# Minibinder mutations against a putative pre-16S rRNA nuclease

The target is a putative pre-16S rRNA nuclease from Eubacteriales, or possibly one domain of it.

Target sequence: MIILGIDLGKARTGVAVCDRAEMLASPLCVIHERSKERLLERIAQLSEERRAEQIALGLPKNMDGSEGESAQNAREFGALLQEKTGLPVAFVDERGTTVTAHGYLNQTDVRGKKRKAVVDSVAAVIILQNYLDYRRNCL

Starting binder sequence: QVNVDYEALSPKLKQLYDDMMERERLTFDEAKKLIKEDPENKKVAEQLVRSFMIRFEKALRWLKREAQQ

Structure prediction before any mutation:
């Protein structure tokens, strides 16, 4: 199954894609878009171009596991995305991916102000790869 | 490091191999883009590739085992 991974952001949204054997996630692009409607349109176009069959969307929970405004926005966006694409949307808990992304930055010694921009492209890959690992082990 | 005899693969396994090579190309292209945008991204780009290559080697080993049944 070809699956898109989405790291939803206010101004920048990371997109990743996997192989049809669900072994490897790779980066696809970063969408620079603040408009929800245009972002939905762009993701729908990418899903058609890549022949995606499912979307894995990051769910940014608080550290205690509660869901704040960011998680609520992601759930709302996921519902709109499923309506627009007709594809199932799975939510992926980002708490583990945040730790992994910080691990990359610490290993690379990237200056703090630039870390967030680079993390966007990497975070989508981590979200999708974690979902693929979950599907292989738990589904 | 994992050697796969492409010509010996079945058509289904060739397609999977080509898909895996596409994931590699996209990962390396992103790493190059990150460095081009800002040379300070070199370490992050290298870690993205290193993390990918660990999984890529595992995927190639799996594919080689599938080819042997």
């Amino acid at each position: 199954m070809i699956i898109l991974g989405i790291d939803l952001g206010k101004a920048r949204t990371g997109v990743a894609v996997c192989d049809r054997a669900e072994m490897l996630a790779s980066p696809l692009c970063v969408i620079h878009e603040r408009s929800k409607e245009r972002l939905l349109e762009r993701i729908a176009q990418l899903s058609e171009e890549r022949r995606a069959e499912q979307i894995a969307l990051g769910l940014p929970k608080n550290m205690d596991g509660s869901e704040g405004e960011s998680a609520q926005n992601a759930r709302e966006f996921g519902a709109l995305l499923q309506e627009k694409t007709g594809l199932p949307v799975a939510f992926v808990d980002e708490r583990g991916t945040t730790v992994t992304a910080h691990g990359y930055l610490n290993q690379t010694d990237v200056r703090g102000k630039k870390r967030k921009a680079v993390v966007d492209s990497v975070a989508a890959v981590i979200i999708l790869q974690n979902y693929l690992d979950y599907r292989r082990n738990c589904l | 490091q994992v050697n796969v005899d492409y010509e010996a693969l079945s058509p289904k396994l060739k397609q999977l191999y080509d898909d895996m090579m596409e994931r590699e190309r996209l990962t390396f292209d992103e790493a190059k883009k990150l460095i081009k945008e800002d040379p300070e991204n070199k370490k992050v780009a290298e870690q993205l590739v290193r993390s990918f290559m660990i999984r890529f080697e595992k995927a190639l080993r799996w594919l080689k085992r599938e080819a042997q049944q």

Every structure and outcome here comes from a computational prediction, not from an assay.

## 1. Glutamate 30 to aspartate, glutamate 40 to asparagine

Mutating glutamate 30 to aspartate and glutamate 40 to asparagine is computed to be strongly unfavorable. In binder helix 1, Glu30 rests against target Pro27 and hydrogen-bonds to target Ser121, while Glu40 in helix 2 only grazes the target. The variant cannot be placed reliably. Aspartate may be too short to reach the serine, but the two effects are not separated.

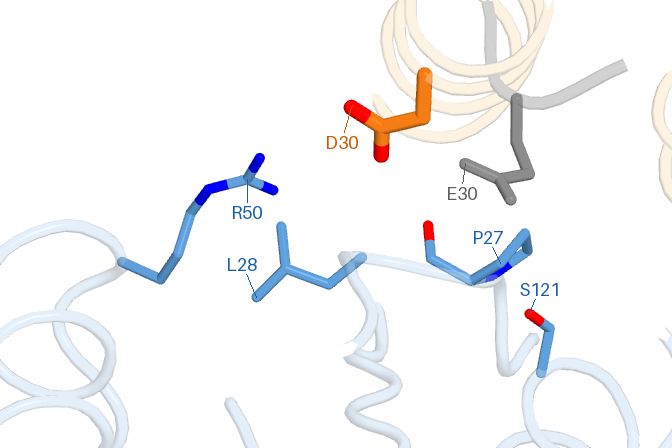
Glutamate 30 to aspartate, with the old side chain gray, the new one orange, and target Pro27, Leu28, Arg50 and Ser121 blue. Only one of the repeated predictions is pictured each time, with dashes for its possible hydrogen bonds; the text goes by what most predictions agree on, which may be fewer bonds.

## 2. Aspartate 19 to tryptophan, lysine 43 to histidine

Changing aspartate 19 to tryptophan and lysine 43 to histidine is heavily disfavored by the calculation. In the parent sequence, binder Asp19 forms a salt bridge with target Arg20, and binder Lys43 meets target Thr108. No dependable complex emerges, perhaps because tryptophan replaces a complementary charge with bulk.

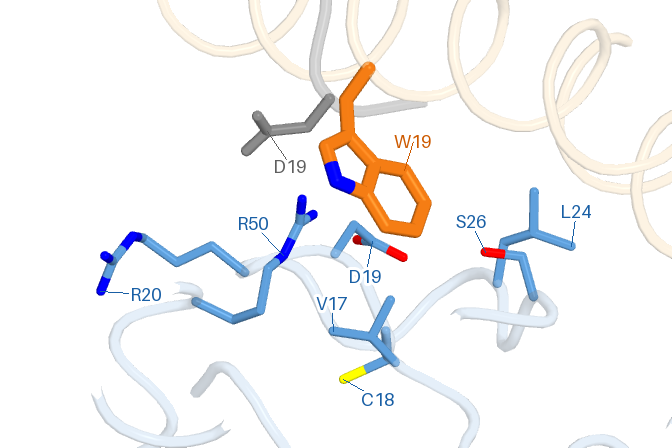
Aspartate 19 to tryptophan, with target Asp19, Arg20 and Leu24.

## 3. Alanine 59 to tryptophan

With alanine 59 mutated to tryptophan, the design is far less likely to bind, by the model. Ala59 in binder helix 2 sits against target Met23 and Leu24. This mutation alone leaves the binding mode uncertain, suggesting that this hydrophobic spot has room for a methyl group but not an indole ring.

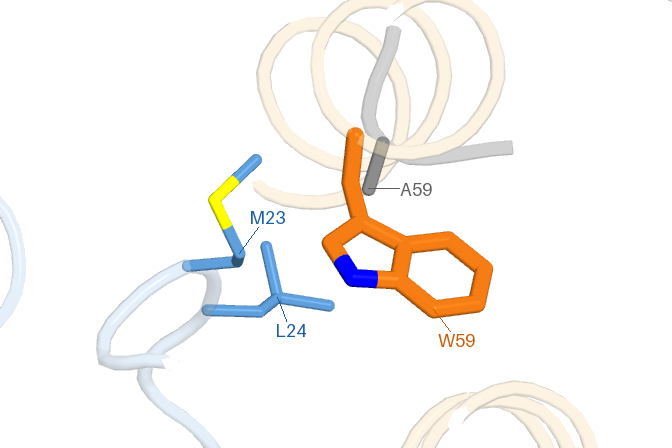
Alanine 59 to tryptophan, beside target Met23 and Leu24.

## 4. Glutamate 30 to arginine, aspartate 38 to asparagine

The calculation disfavors glutamate 30 to arginine combined with aspartate 38 to asparagine. The first reverses the charge facing target Pro27 and Ser121, and the second neutralizes a binder loop residue next to target Lys114. Either could weaken a polar interaction, but the predicted complex is too uncertain to show new contacts.

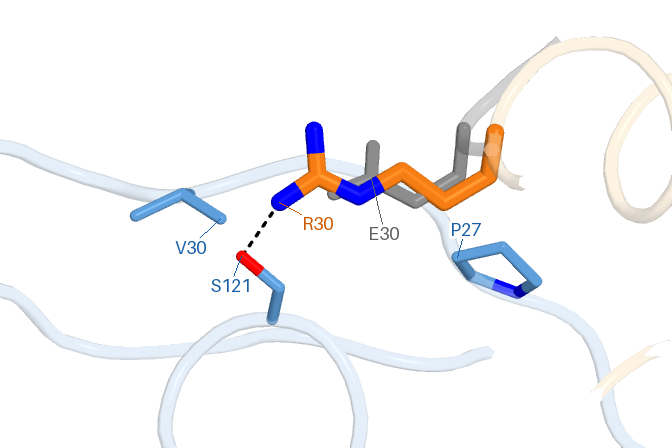
Glutamate 30 to arginine, with target Pro27, Val30 and Ser121.

## 5. Valine 44 to serine, arginine 55 to tyrosine

Together, valine 44 to serine and arginine 55 to tyrosine are computed to be very unfavorable. In helix 2, binder Val44 nestles among target Thr108, Val110 and Val118, while binder Arg55 touches target Gln129 and forms a salt bridge with target Asp133. The variant has no trustworthy placement, plausibly through loss of hydrophobic surface, positive charge or both.

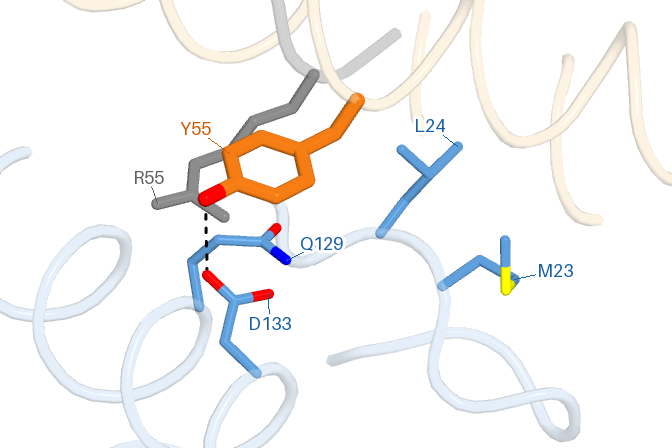
Arginine 55 to tyrosine, with target Gln129 and Asp133.

## 6. Phenylalanine 52 to glutamine, arginine 55 to lysine

Mutating phenylalanine 52 to glutamine and arginine 55 to lysine makes binding much less likely, by the model. Binder Phe52 lies against target Leu24, a poor partner for polar glutamine. Lysine keeps the charge facing target Asp133 but lacks arginine's reach. With the complex unresolved, either mutation could be responsible.

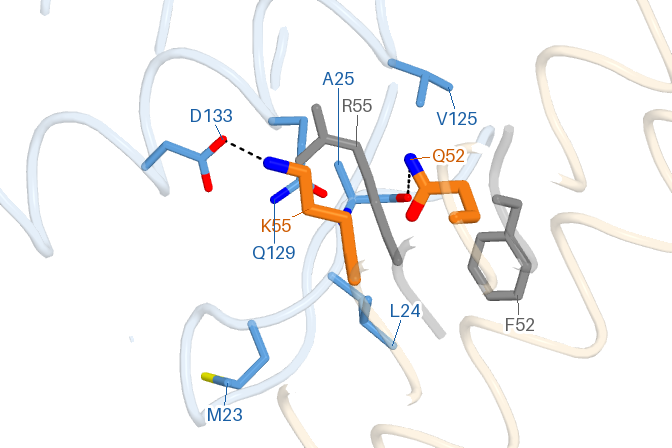
Phenylalanine 52 to glutamine and arginine 55 to lysine, with target Leu24, Gln129 and Asp133.

## 7. Methionine 20 to tyrosine, threonine 27 to methionine

Methionine 20 to tyrosine, paired with threonine 27 to methionine, is disfavored by the calculation. Binder Met20 contacts target Met23 and Leu24, and binder Thr27 skims target Ala25, Ser26 and Pro27. The larger replacements might crowd this face of helix 1, though no reliable structure confirms it. The starting design is still the parent sequence.

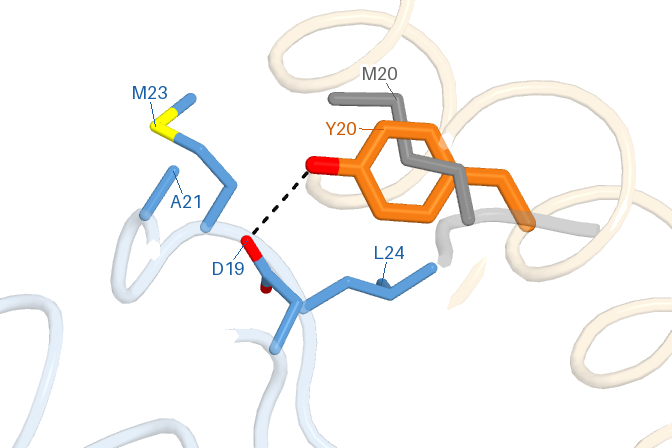
Methionine 20 to tyrosine, with target Ala21, Met23 and Leu24.

## 8. Asparagine 3 to isoleucine, leucine 26 to methionine

Changing asparagine 3 to isoleucine and leucine 26 to methionine is computed to be strongly favorable. Binder Leu26 only brushes target Val17, Ser26 and Pro27, whereas methionine settles against Leu28 on a target strand. Its flexible, unbranched chain may fit this surface better. Binder position 3, in a loop, has no consistent target contact either way, although an indirect contribution is possible. Both mutations enter the parent sequence.

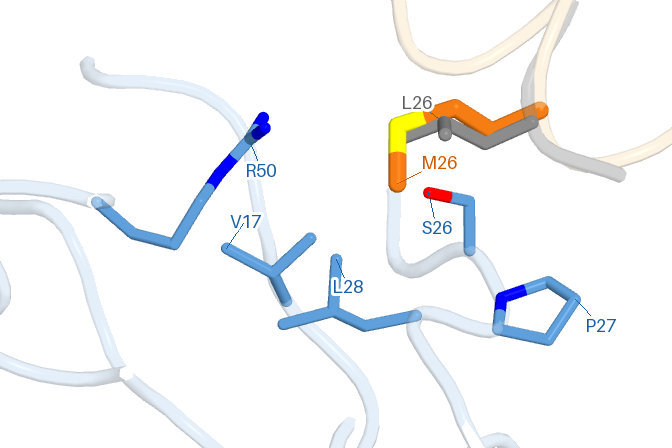
Leucine 26 to methionine, with target Val17, Ser26, Pro27 and Leu28.

## 9. Glutamine 15 to glutamate, glutamate 66 to glutamine

The calculation favors glutamine 15 to glutamate combined with glutamate 66 to glutamine. Binder Gln15 lightly touches target Arg20, but Glu15 makes no lasting contact, nor does either residue at binder position 66. The salt bridge from binder Asp19 to target Arg20 also disappears, so the contacts do not explain the gain. Both mutations are carried forward.

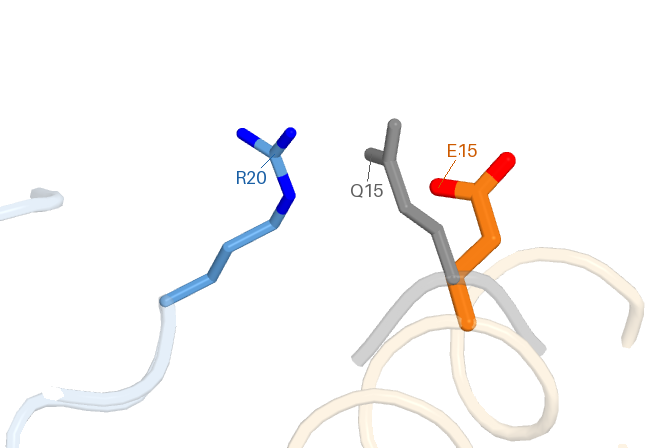
Glutamine 15 to glutamate, with target Arg20.

## 10. Asparagine 41 to isoleucine, lysine 43 to leucine

A variant with asparagine 41 to isoleucine and lysine 43 to leucine is far less likely to bind, by the model. Binder Ile41 meets target Val118, where asparagine had only glancing contacts nearby. However, binder position 43 loses target Thr108, and binder Glu30 no longer rests against target Ser121. These losses may outweigh the new hydrophobic contact. Neither mutation is kept.

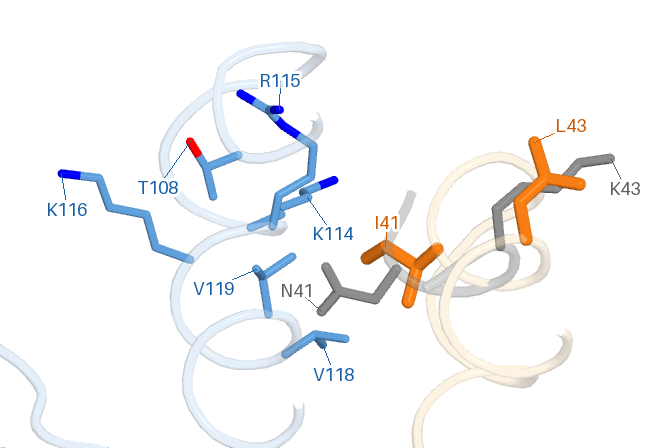
Asparagine 41 to isoleucine and lysine 43 to leucine, with target Thr108, Val118 and Val119.

## 11. Arginine 23 to methionine

Mutating arginine 23 to methionine is favored by the calculation. Arg23 in binder helix 1 holds a positive charge close to target Arg50. Methionine keeps the contacts with target Val17, Cys18, Leu24 and Ser26, including a backbone hydrogen bond with the serine, and probably helps by filling the site without repulsion. Elsewhere, binder Glu15 now touches target Arg20, binder Asp19 regains its salt bridge, and binder Thr27 hydrogen-bonds to target Ser26. This becomes the parent sequence.

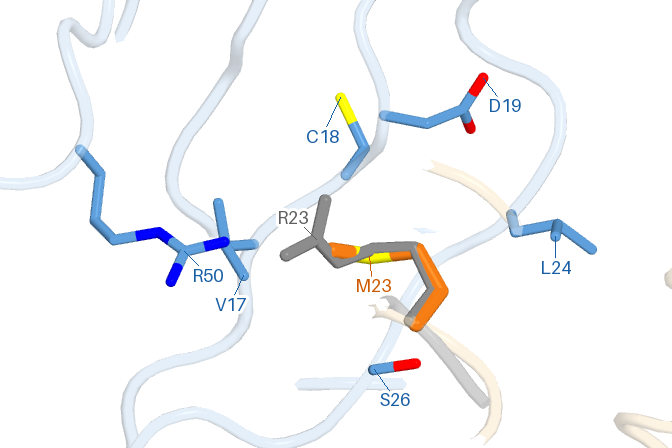
Arginine 23 to methionine, with target Val17, Cys18, Leu24, Ser26 and Arg50.

## 12. Glutamate 40 to lysine, asparagine 41 to arginine

Glutamate 40 to lysine with asparagine 41 to arginine is computed to be roughly neutral. Binder position 40 loses a faint contact with target Val110, and position 41 trades a light touch on target Val118 for one on Val119. Both seem too peripheral for the added charge to matter. The parent sequence stays.

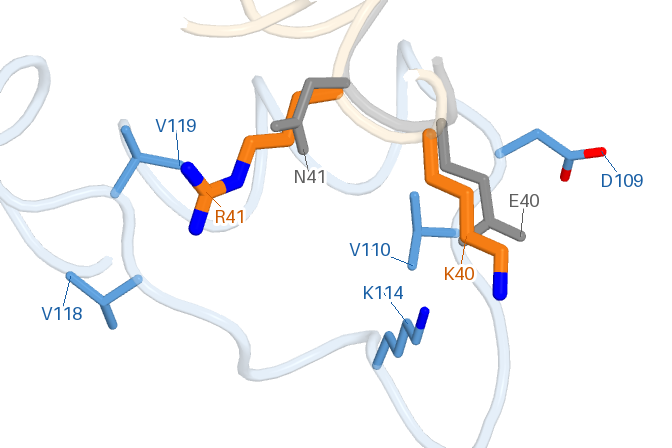
Glutamate 40 to lysine and asparagine 41 to arginine, with target Val110, Val118 and Val119.

## 13. Glutamate 15 to phenylalanine, glutamate 22 to aspartate

Changing glutamate 15 to phenylalanine and glutamate 22 to aspartate leaves binding about as likely, by the model. Binder Phe15 still lies against target Arg20 but cannot form glutamate's salt bridge, which therefore appears dispensable. Binder Asp22 preserves the salt bridge with target Arg50. Neither mutation is adopted.

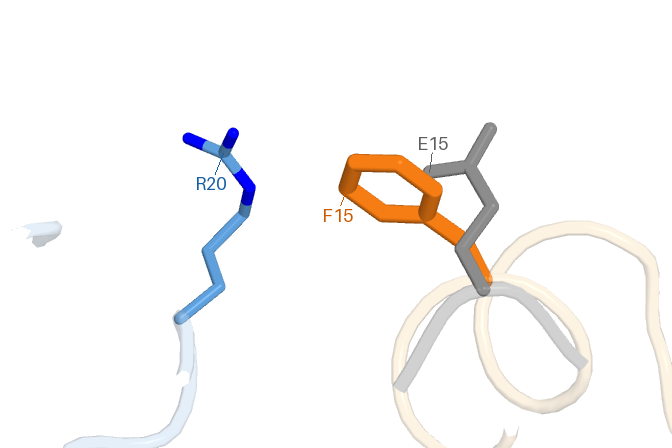
Glutamate 15 to phenylalanine, with target Arg20.

## 14. Methionine 23 to leucine, glutamate 40 to aspartate

The calculation is largely indifferent to methionine 23 to leucine plus glutamate 40 to aspartate. Binder Leu23 exchanges target Val17 for target Asp19 while retaining the other neighbors and the backbone hydrogen bond. Binder Asp40 remains peripheral. Despite some rearranged contacts along helix 1, leucine seems an adequate nonpolar substitute. The parent sequence is unchanged.

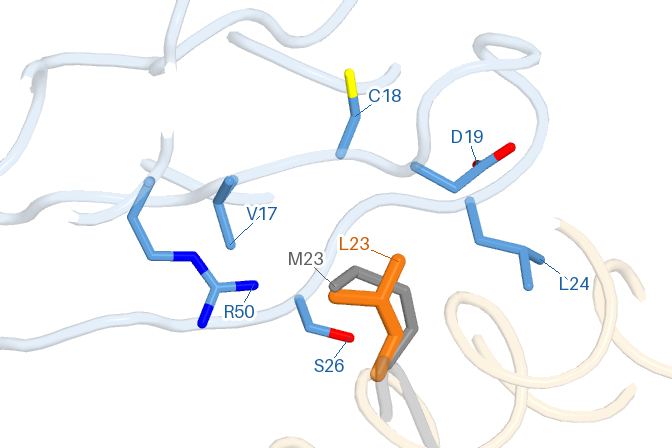
Methionine 23 to leucine, with target Val17, Cys18, Asp19, Leu24 and Ser26.

## 15. Methionine 26 to arginine, glutamate 30 to valine

Methionine 26 to arginine with glutamate 30 to valine is computed to be strongly unfavorable. Binder Arg26 still reaches target Leu28 but brings positive charge near target Arg50. Binder Val30 touches target Pro27 but lacks the hydrogen bond to target Ser121, and binder Met23 loses its backbone hydrogen bond. Repulsion and lost hydrogen bonding may both contribute. The variant is dropped.

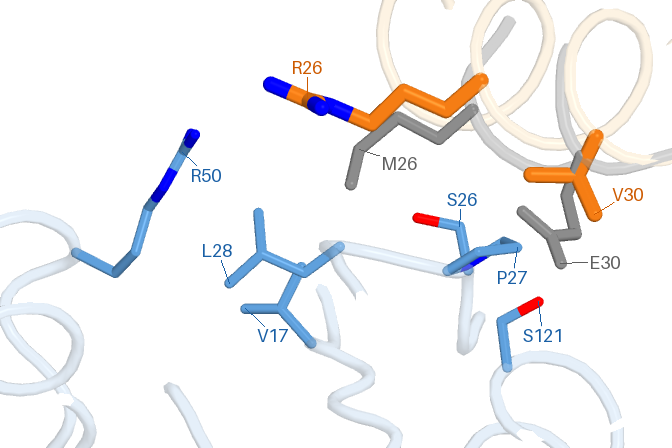
Methionine 26 to arginine and glutamate 30 to valine, with target Pro27, Leu28, Arg50 and Ser121.

## 16. Glutamate 22 to aspartate, phenylalanine 56 to tyrosine

Mutating glutamate 22 to aspartate and phenylalanine 56 to tyrosine makes little computed difference. Binder Asp22 again pairs with target Arg50, and binder Tyr56 covers target Leu24 as phenylalanine does. Binder Met26 shifts from target Leu28 toward target Ser26 and Arg50. Keeping the charge and the ring apparently suffices, and the parent sequence is retained.

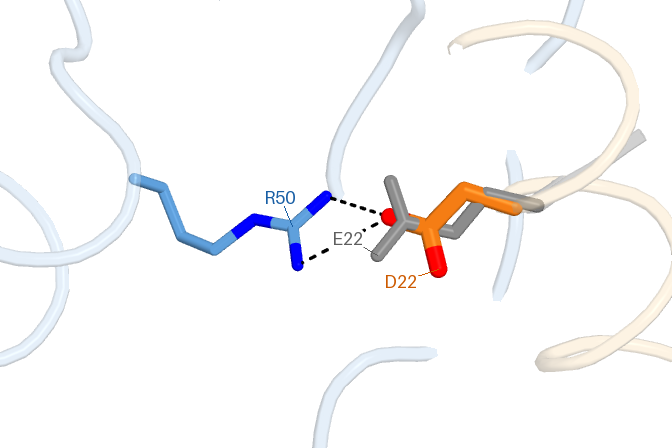
Glutamate 22 to aspartate, with target Arg50.

## The best design and what the target wants

Variant 11 is the best overall, and is far more likely to bind than the start, by the model. Its new residues are Ile3, Glu15, Met23, Met26 and Gln66.

Final binder sequence: QVIVDYEALSPKLKELYDDMMEMERMTFDEAKKLIKEDPENKKVAEQLVRSFMIRFEKALRWLKRQAQQ

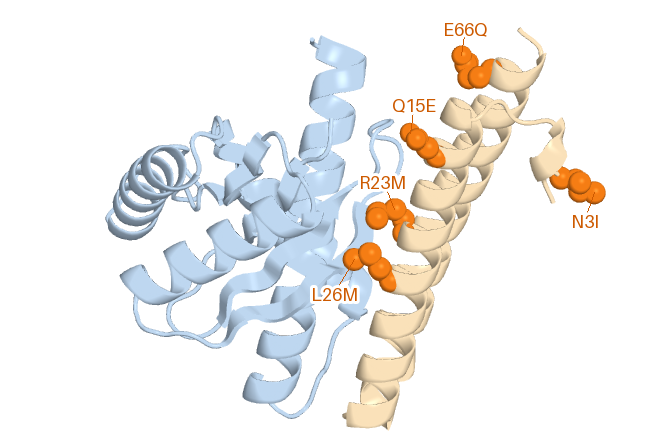
The final complex, with the target pale blue, the binder pale orange and the mutated side chains as orange spheres.

In binder helix 1, the predictions favor nonpolar side chains against the target's strands: methionine or leucine at 23 and probably methionine at 26. They also support keeping binder Met20 against target Leu24. Acidic residues flank this patch, with aspartate at 19 for target Arg20, either acid at 22 for target Arg50, and glutamate at 30 for target Ser121.

In helix 2, the favored designs surround target Leu24 with phenylalanine at 52, phenylalanine or tyrosine at 56, and a small residue at 59. They retain binder Val44 against target Val118 and binder Arg55 opposite target Asp133.

The predictions argue against positive charge near target Arg50, bulk at binder position 59, polar replacements in the hydrophobic contacts, and loss of binder Glu30. Only positions 23 and 59 are tested alone, so the other preferences are less certain.